# Design review: a minibinder against a Thermoprotei metal-dependent transcriptional regulator

Target sequence: MEGKASNKVSKRAFDYLLAIYIASPGGKPARLVDISEILGVSAPSAHEYLAELINQGLVAKTGRGLYSLTPAGKRILMKRIWIHGVLEEMLVRIFKIEIDSACSIASQIDLEVEEENAEKICSMLGHPRKCPHGYIIPHTGESITDHAELEHSKPCIKILRKIGH

Starting binder sequence: NKVLKLMDKAMKSGSKKDIEKAVIEGFKEIEKARSKKDKLKELENLLEFLIETMKEMKDSKEIRKFARLIFRLLSLVPEAYKKQ

The predicted pose of the binder on its target:
Amino acid sequence: MEGKASNKVSKRAFDYLLAIYIASPGGKPARLVDISEILGVSAPSAHEYLAELINQGLVAKTGRGLYSLTPAGKRILMKRIWIHGVLEEMLVRIFKIEIDSACSIASQIDLEVEEENAEKICSMLGHPRKCPHGYIIPHTGESITDHAELEHSKPCIKILRKIGH
Amino acid sequence: NKVLKLMDKAMKSGSKKDIEKAVIEGFKEIEKARSKKDKLKELENLLEFLIETMKEMKDSKEIRKFARLIFRLLSLVPEAYKKQ
């Protein structure tokens, strides 16, 4: 069944969703130049791939060089941030793994984790609201709406991108 | 502990055969554990081994395979916390 395979978000797609979210202060549309700078890619390369994400329904173009996450894109992003935070918290709390190592390990596996298993882990941990680094773990239907909280999320997101390469 | 010795051998040799044997026996030890404390200890031992082994890998396909093993291991943790 193609549906199960099509529910996964590639590492490249995930990085773009993250970059858009980071580049959207106050919920404003993200600028192409800021997206490309965050990702460390050329603006033409970012422009081309953003068109693919628009075609997939994850990103919307809201003006010339302006992009926003669709509700579907935001849900996928928040879900992966949730999975990452839950895994990081388990590795630190249960297994006493050093925080930066736990983030590194969680980053390598979070895109492979099924929601059902992440929920079992989350429930076991008591639905933690913050990861060991202090970043928000957005539960179902939640999002990171405070830009101060977003600034605290940047190191974790960069570690995700770095290890994925 | 025989599994710990297998893990030490695999870490020193780096051979695929030794690593696979250590992984298989590590999972068996988790299944054999009768208490929450013992099961979590065996989970810790195998997790440490998988992490240290993966750090030495350069092949992206092997890294992904080991990431799947780590996930499989972590998915057992909620079960180990059942029946407190």

All structures and binding outcomes here are a computer model's predictions about the interface, not measurements.

## Step 1: L47→F + R64→Q + F71→Y + Y81→F

The binder with these swaps was predicted to underperform the reference, at this point the starting design. In that binder, L47 on helix 3 had rested on target F95. On helix 4, R64 had grazed target E112, F71 had met target V113 and N117, and Y81 had covered target I94 and M124. The variant could not be placed reliably, so no single swap could be blamed.

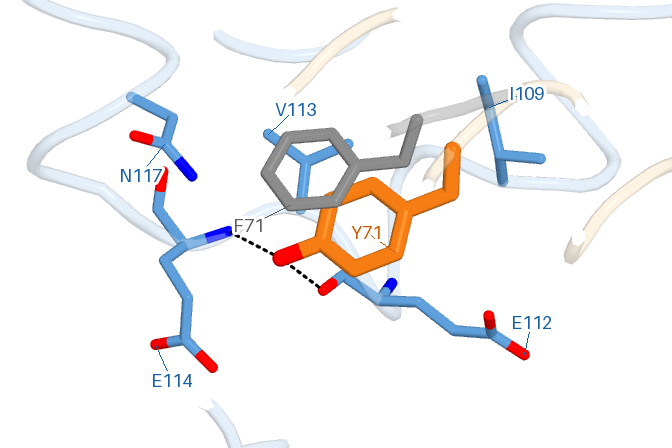
F71→Y near target I109, E112, V113, E114 and N117, with the old side chain gray, the new one orange and target residues blue. The close-ups each come from a single predicted structure, whose polar contacts are dashed; only those that persist from model to model count as bonds in the text.

## Step 2: I63→V

The I63→V variant was predicted to bind about as tightly as the reference. Both side chains only brushed target Q108 from helix 4, so the lost methyl group probably contributed little. The swap was not kept.

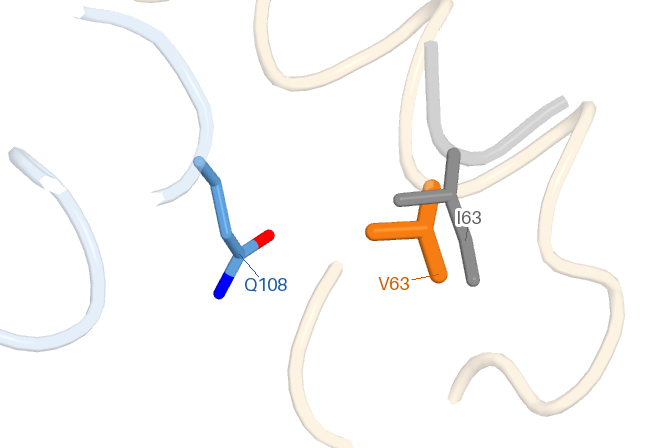
I63→V beside target Q108.

## Step 3: I51→V

For this binder, I51→V was computed to be roughly binding-neutral. Valine preserved the helix 3 contact with target I105, suggesting that a smaller branched hydrophobe sufficed. Binder I70 shifted from target I109 to I105, while binder A67 settled against target I109. The reference stayed unchanged.

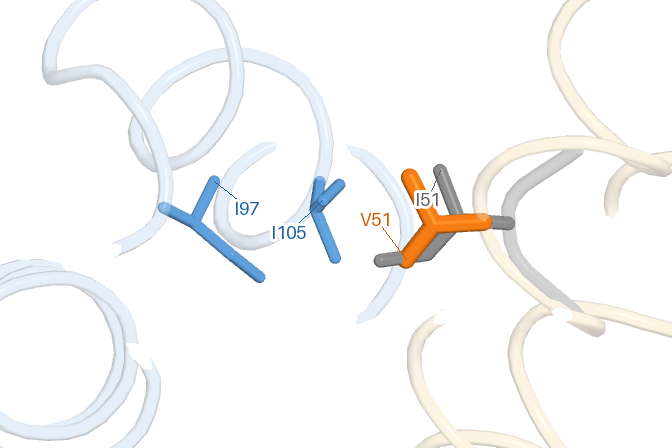
I51→V beside target I97 and I105.

## Step 4: N1→S + M54→A + K65→R + L74→M

The predicted complex with these swaps was likely looser than the reference. Binder N1, in a loop, and K65, on helix 4, had made no lasting target contact. M54 had leaned on target Q108, and L74 had sat against target M90, L91 and F95. Those packing positions were the likelier causes, but the variant had no dependable pose to confirm this and was dropped.

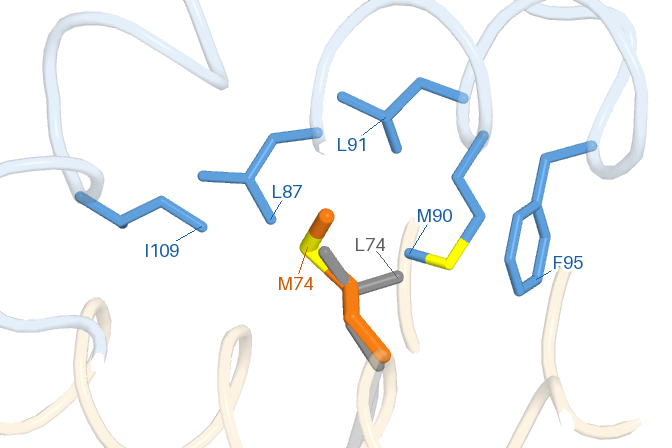
L74→M among target L87, M90, L91, F95 and I109.

## Step 5: M54→A + A67→V + R68→A + L74→K

Modeling suggested that these swaps greatly loosened binding relative to the reference. Binder A67 had only skimmed target Q108 and I109, and R68 target E112. M54→A shortened the side chain facing target Q108, and L74→K brought a charge to the nonpolar patch of target M90, L91 and F95. Burying lysine was a plausible cost, though the swap was not isolated and the binding geometry was uncertain. Nothing was kept.

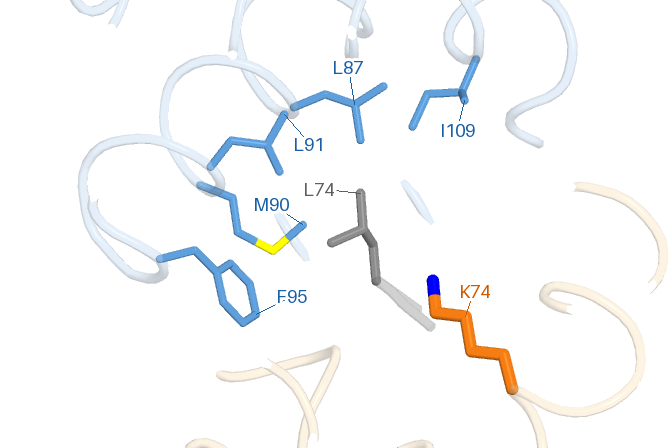
L74→K, overlaid on the earlier design's pose, among target L87, M90, L91, F95 and I109.

## Step 6: E44→K

The binder with E44→K was predicted to outbind the reference. On helix 3, glutamate had lain against target F95. Lysine kept that contact and added a hydrogen bond to the F95 backbone, while binder A67 came to rest on target I109. Unlike glutamate, lysine can donate a hydrogen bond to a backbone carbonyl, which may explain the gain. This variant became the reference.

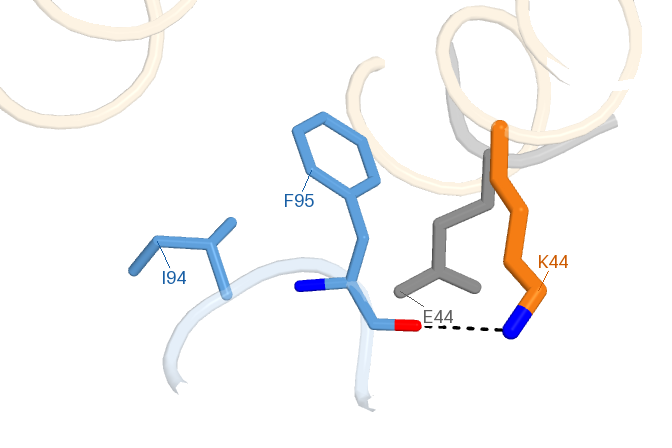
E44→K beside target I94 and F95.

## Step 7: A67→P + R68→P + F71→Y + Y81→W

This variant was predicted to bind far more tightly than the reference. Binder Y71 retained the ring contact with target V113 and added hydrogen bonds to target N117 and the E114 backbone, as its hydroxyl would allow. W81 covered target I94 and M124 as tyrosine had, and binder L47 gained target I97.

There were losses too. P68 gave up arginine's salt bridge to target E112, and P67 only grazed target Q108 and I109. Binder I70 eased off target I109, and L74 off target F95. Proline usually disrupts helices, so the pair may have reshaped helix 4. No swap could take sole credit, and F71→Y had also been in the unfavorable set of step 1. All four were carried into the new reference.

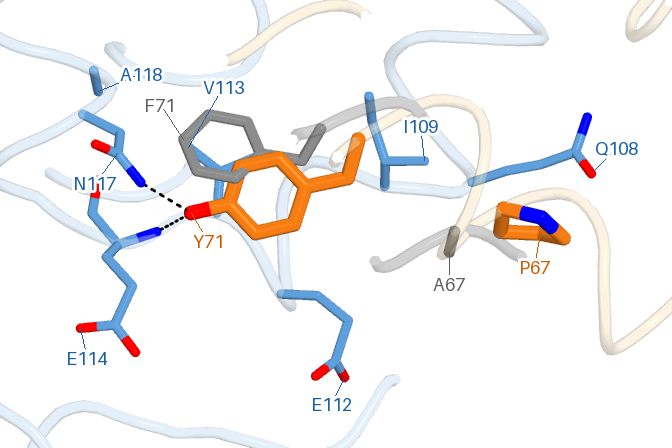
F71→Y and A67→P near target Q108, I109, E112, V113, E114, N117 and A118.

## Step 8: I70→L + Y71→F + L74→F + V77→Y

For this binder, these swaps were predicted to hinder binding severely. Y71→F removed the hydroxyl suited to target E114 and N117. Bulky rings replaced L74, which had met target M90 and L91, and V77, which had met target M90, F95 and M124. I70 had been only lightly engaged with target I105 and I109. Crowding and lost hydrogen bonds were possible causes, but no trustworthy pose emerged. The reference stood.

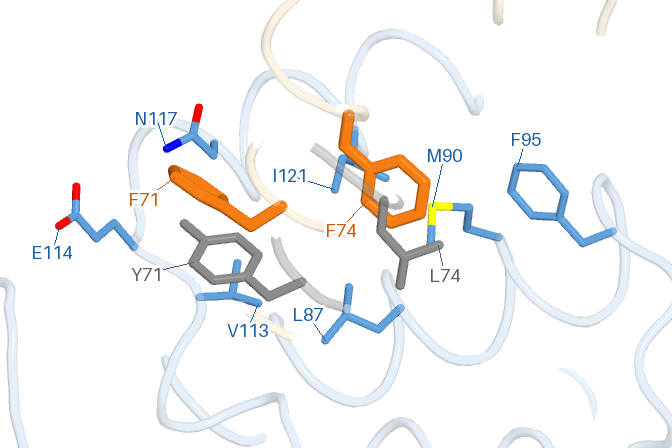
L74→F and Y71→F near target L87, M90, F95, V113, E114, N117 and I121.

## Step 9: Y71→S

The computed complex bearing Y71→S was likely looser than the reference. Serine contacted target E112 and hydrogen-bonded to its backbone, but lost tyrosine's links to target V113, E114 and N117. Elsewhere, binder L40 gained target I94 and I70 gained target I109, while L47 lost target I97. A hydroxyl alone seemed insufficient without the ring's reach and surface, and Y71 was retained.

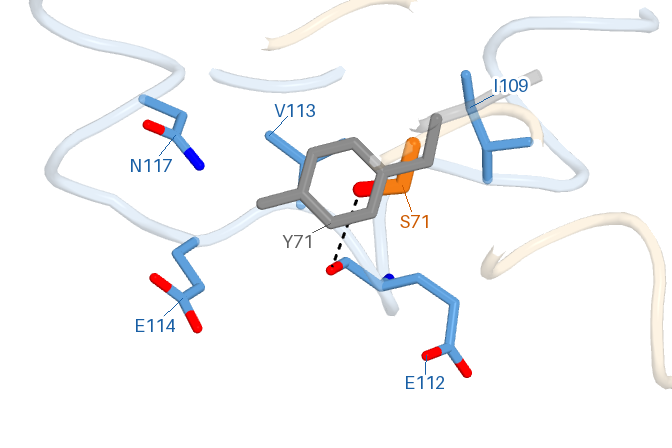
Y71→S near target I109, E112, V113, E114 and N117.

## Step 10: L74→M

The modeled complex suggested that L74→M loosened binding sharply. Methionine kept leucine's contacts with target M90 and L91 and also reached target L87 and I109, so the contacts did not explain the loss. The compact, branched leucine may fit with less strain than a longer, flexible chain. L74 stayed.

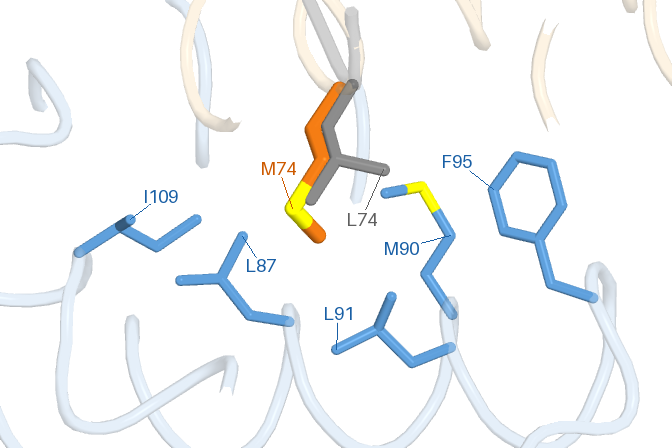
L74→M among target L87, M90, L91, F95 and I109.

## Step 11: P67→A

The binder with P67→A was predicted to underperform the reference by a wide margin. Like proline, alanine only brushed target Q108 and I109, though it also grazed target E112. Binder I70 gained target I109 and Y71 gained target E112, while L47 lost target I97. These small shifts did not account for so large a drop. P67 was retained, and its value perhaps lay in shaping the backbone beside P68.

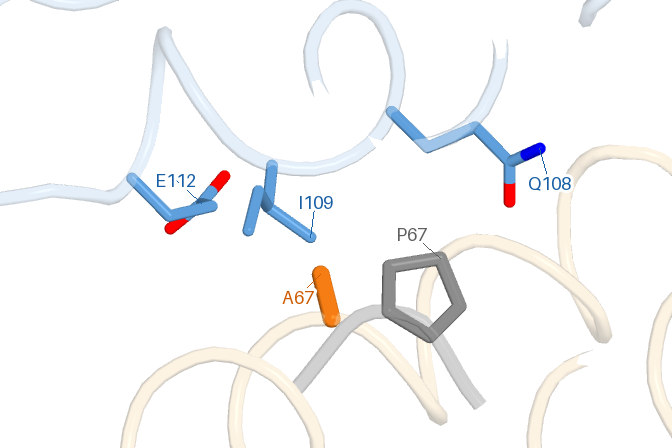
P67→A beside target Q108, I109 and E112.

## Step 12: L40→F + L43→M + L47→A + Y71→W

This variant was expected to bind far less tightly than the reference. On helix 3, F40 met target I94 where leucine had skimmed target F95, M43 stayed on F95, and A47 kept F95 but lost target I97. W71 lay against target V113, N117 and I121 without tyrosine's hydrogen bonds. Binder K55 gained a hydrogen bond to target S101, and L74 regained target F95. The losses at 47 and 71 may have outweighed these additions, and the set was discarded.

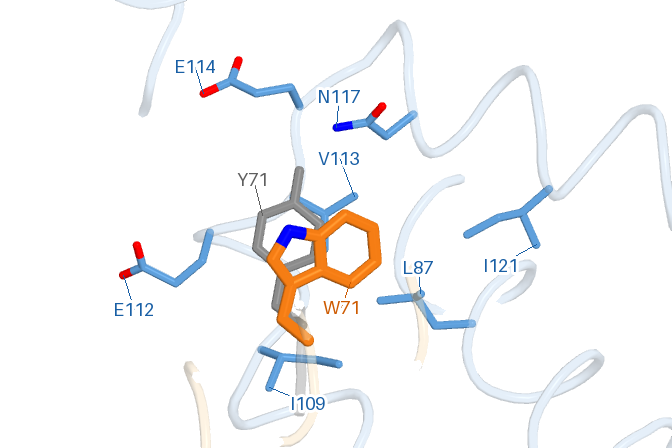
Y71→W near target L87, I109, E112, V113, E114, N117 and I121.

## Step 13: K44→E + P67→A + Y71→F + S75→T

For this binder, these swaps were computed to hinder binding greatly. They removed the groups that had hydrogen-bonded to target F95, E114 and N117, along with P67, whose replacement alone had been costly. Binder S75 had held no stable target contact. With no reliable pose to inspect, the three reversions were the probable cause. None of the swaps was adopted.

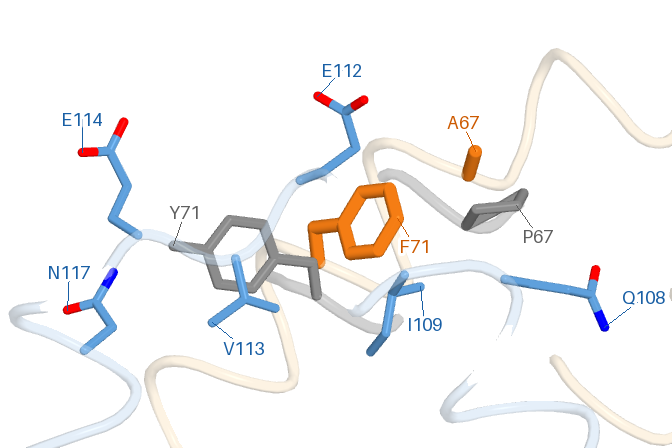
Y71→F and P67→A, overlaid on the earlier design's pose, near target Q108, I109, E112, V113, E114 and N117.

## Step 14: L40→T + I51→T + L74→R + P78→L

The predicted complex with these swaps was likely much looser than the reference. Binder L40 had been marginal, but I51 had rested on target I97 and I105, L74 on target M90 and L91, and P78 on target K120 and I121. Arginine at 74 probably suited that hydrophobic patch poorly, although the other swaps and an uncertain placement left the cause open. The reference was kept.

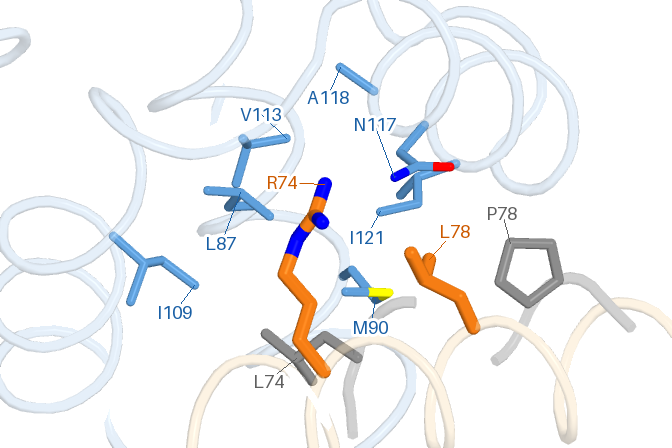
L74→R and P78→L, overlaid on the earlier design's pose, near target L87, M90, I109, V113, N117, A118 and I121.

## Step 15: L43→F + I51→Q + P67→G + P78→D

Modeling suggested that these swaps greatly loosened binding. L43→F added bulk against target F95, I51→Q put a polar group by target I97 and I105, and P78→D brought a charge toward target K120 and I121. P67→G traded a constrained backbone for a very flexible one. Any of these could have contributed, and the variant, which found no convincing pose, was set aside.

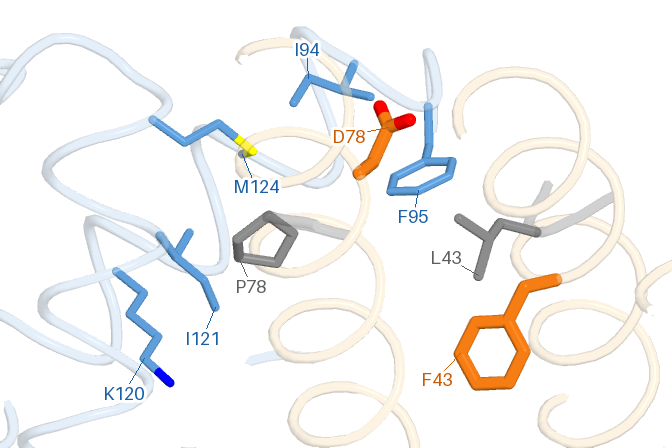
P78→D and L43→F, overlaid on the earlier design's pose, near target I94, F95, K120, I121 and M124.

## Step 16: L47→E + E48→Q + I51→P + P78→V

The binder with these swaps was predicted to fall far short of the reference. L47→E placed a charge where leucine had met target F95 and I97, and I51→P risked kinking helix 3. Binder E48 had only grazed target I97, while P78→V altered the surface facing target K120 and I121. The first two seemed the likeliest costs, but the bound arrangement was unresolved. The set was not kept.

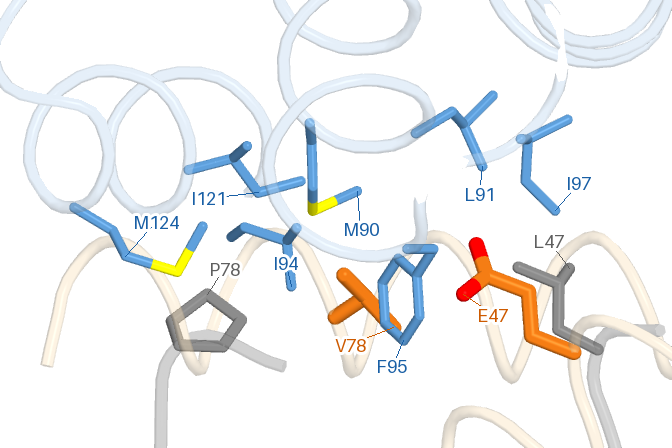
P78→V and L47→E, overlaid on the earlier design's pose, near target M90, L91, I94, F95, I97, I121 and M124.

## Final design

The best design came from step 7 and carried E44→K + A67→P + R68→P + F71→Y + Y81→W. It was predicted to bind far better than the start, with a confidently modeled interface.

Final binder sequence: NKVLKLMDKAMKSGSKKDIEKAVIEGFKEIEKARSKKDKLKELKNLLEFLIETMKEMKDSKEIRKFPPLIYRLLSLVPEAWKKQ

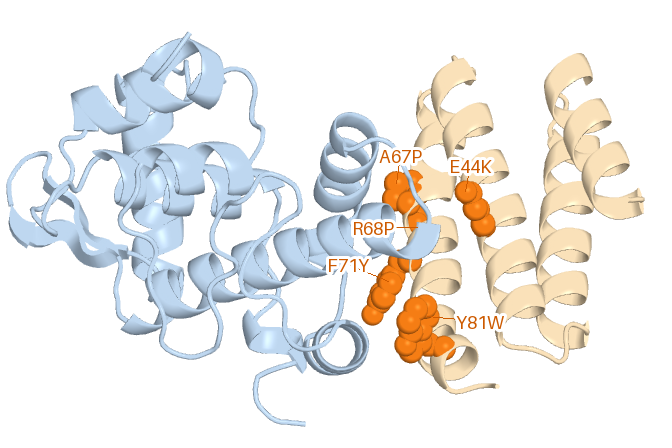
The whole final complex, with the target pale blue, the binder pale orange and side chains that differ from the start as orange spheres.

## What this target wants from a binder

The predictions favored a hydrophobic face on helices 3 and 4, supported by hydrogen bonds. Binder L43, L47 and I51 covered target F95, I97 and I105, with valine tolerated at 51 in the starting design, and M54 met target Q108. Binder L74, V77, P78 and W81 covered target M90, L91, I94, F95, I121 and M124.

Single swaps gave the firmest preferences: lysine at 44 to reach the target F95 backbone, tyrosine at 71 to engage target V113, E114 and N117, leucine at 74, and proline at 67, at least alongside P68. P68 and W81 were never tested alone.

The predictions argued against serine at 71, methionine at 74 and alanine beside P68. Less directly, combined swaps argued against charged or polar residues on the hydrophobic face, larger rings at 74 and 77, and other aromatics at 71. Added contacts alone were a poor guide to predicted binding.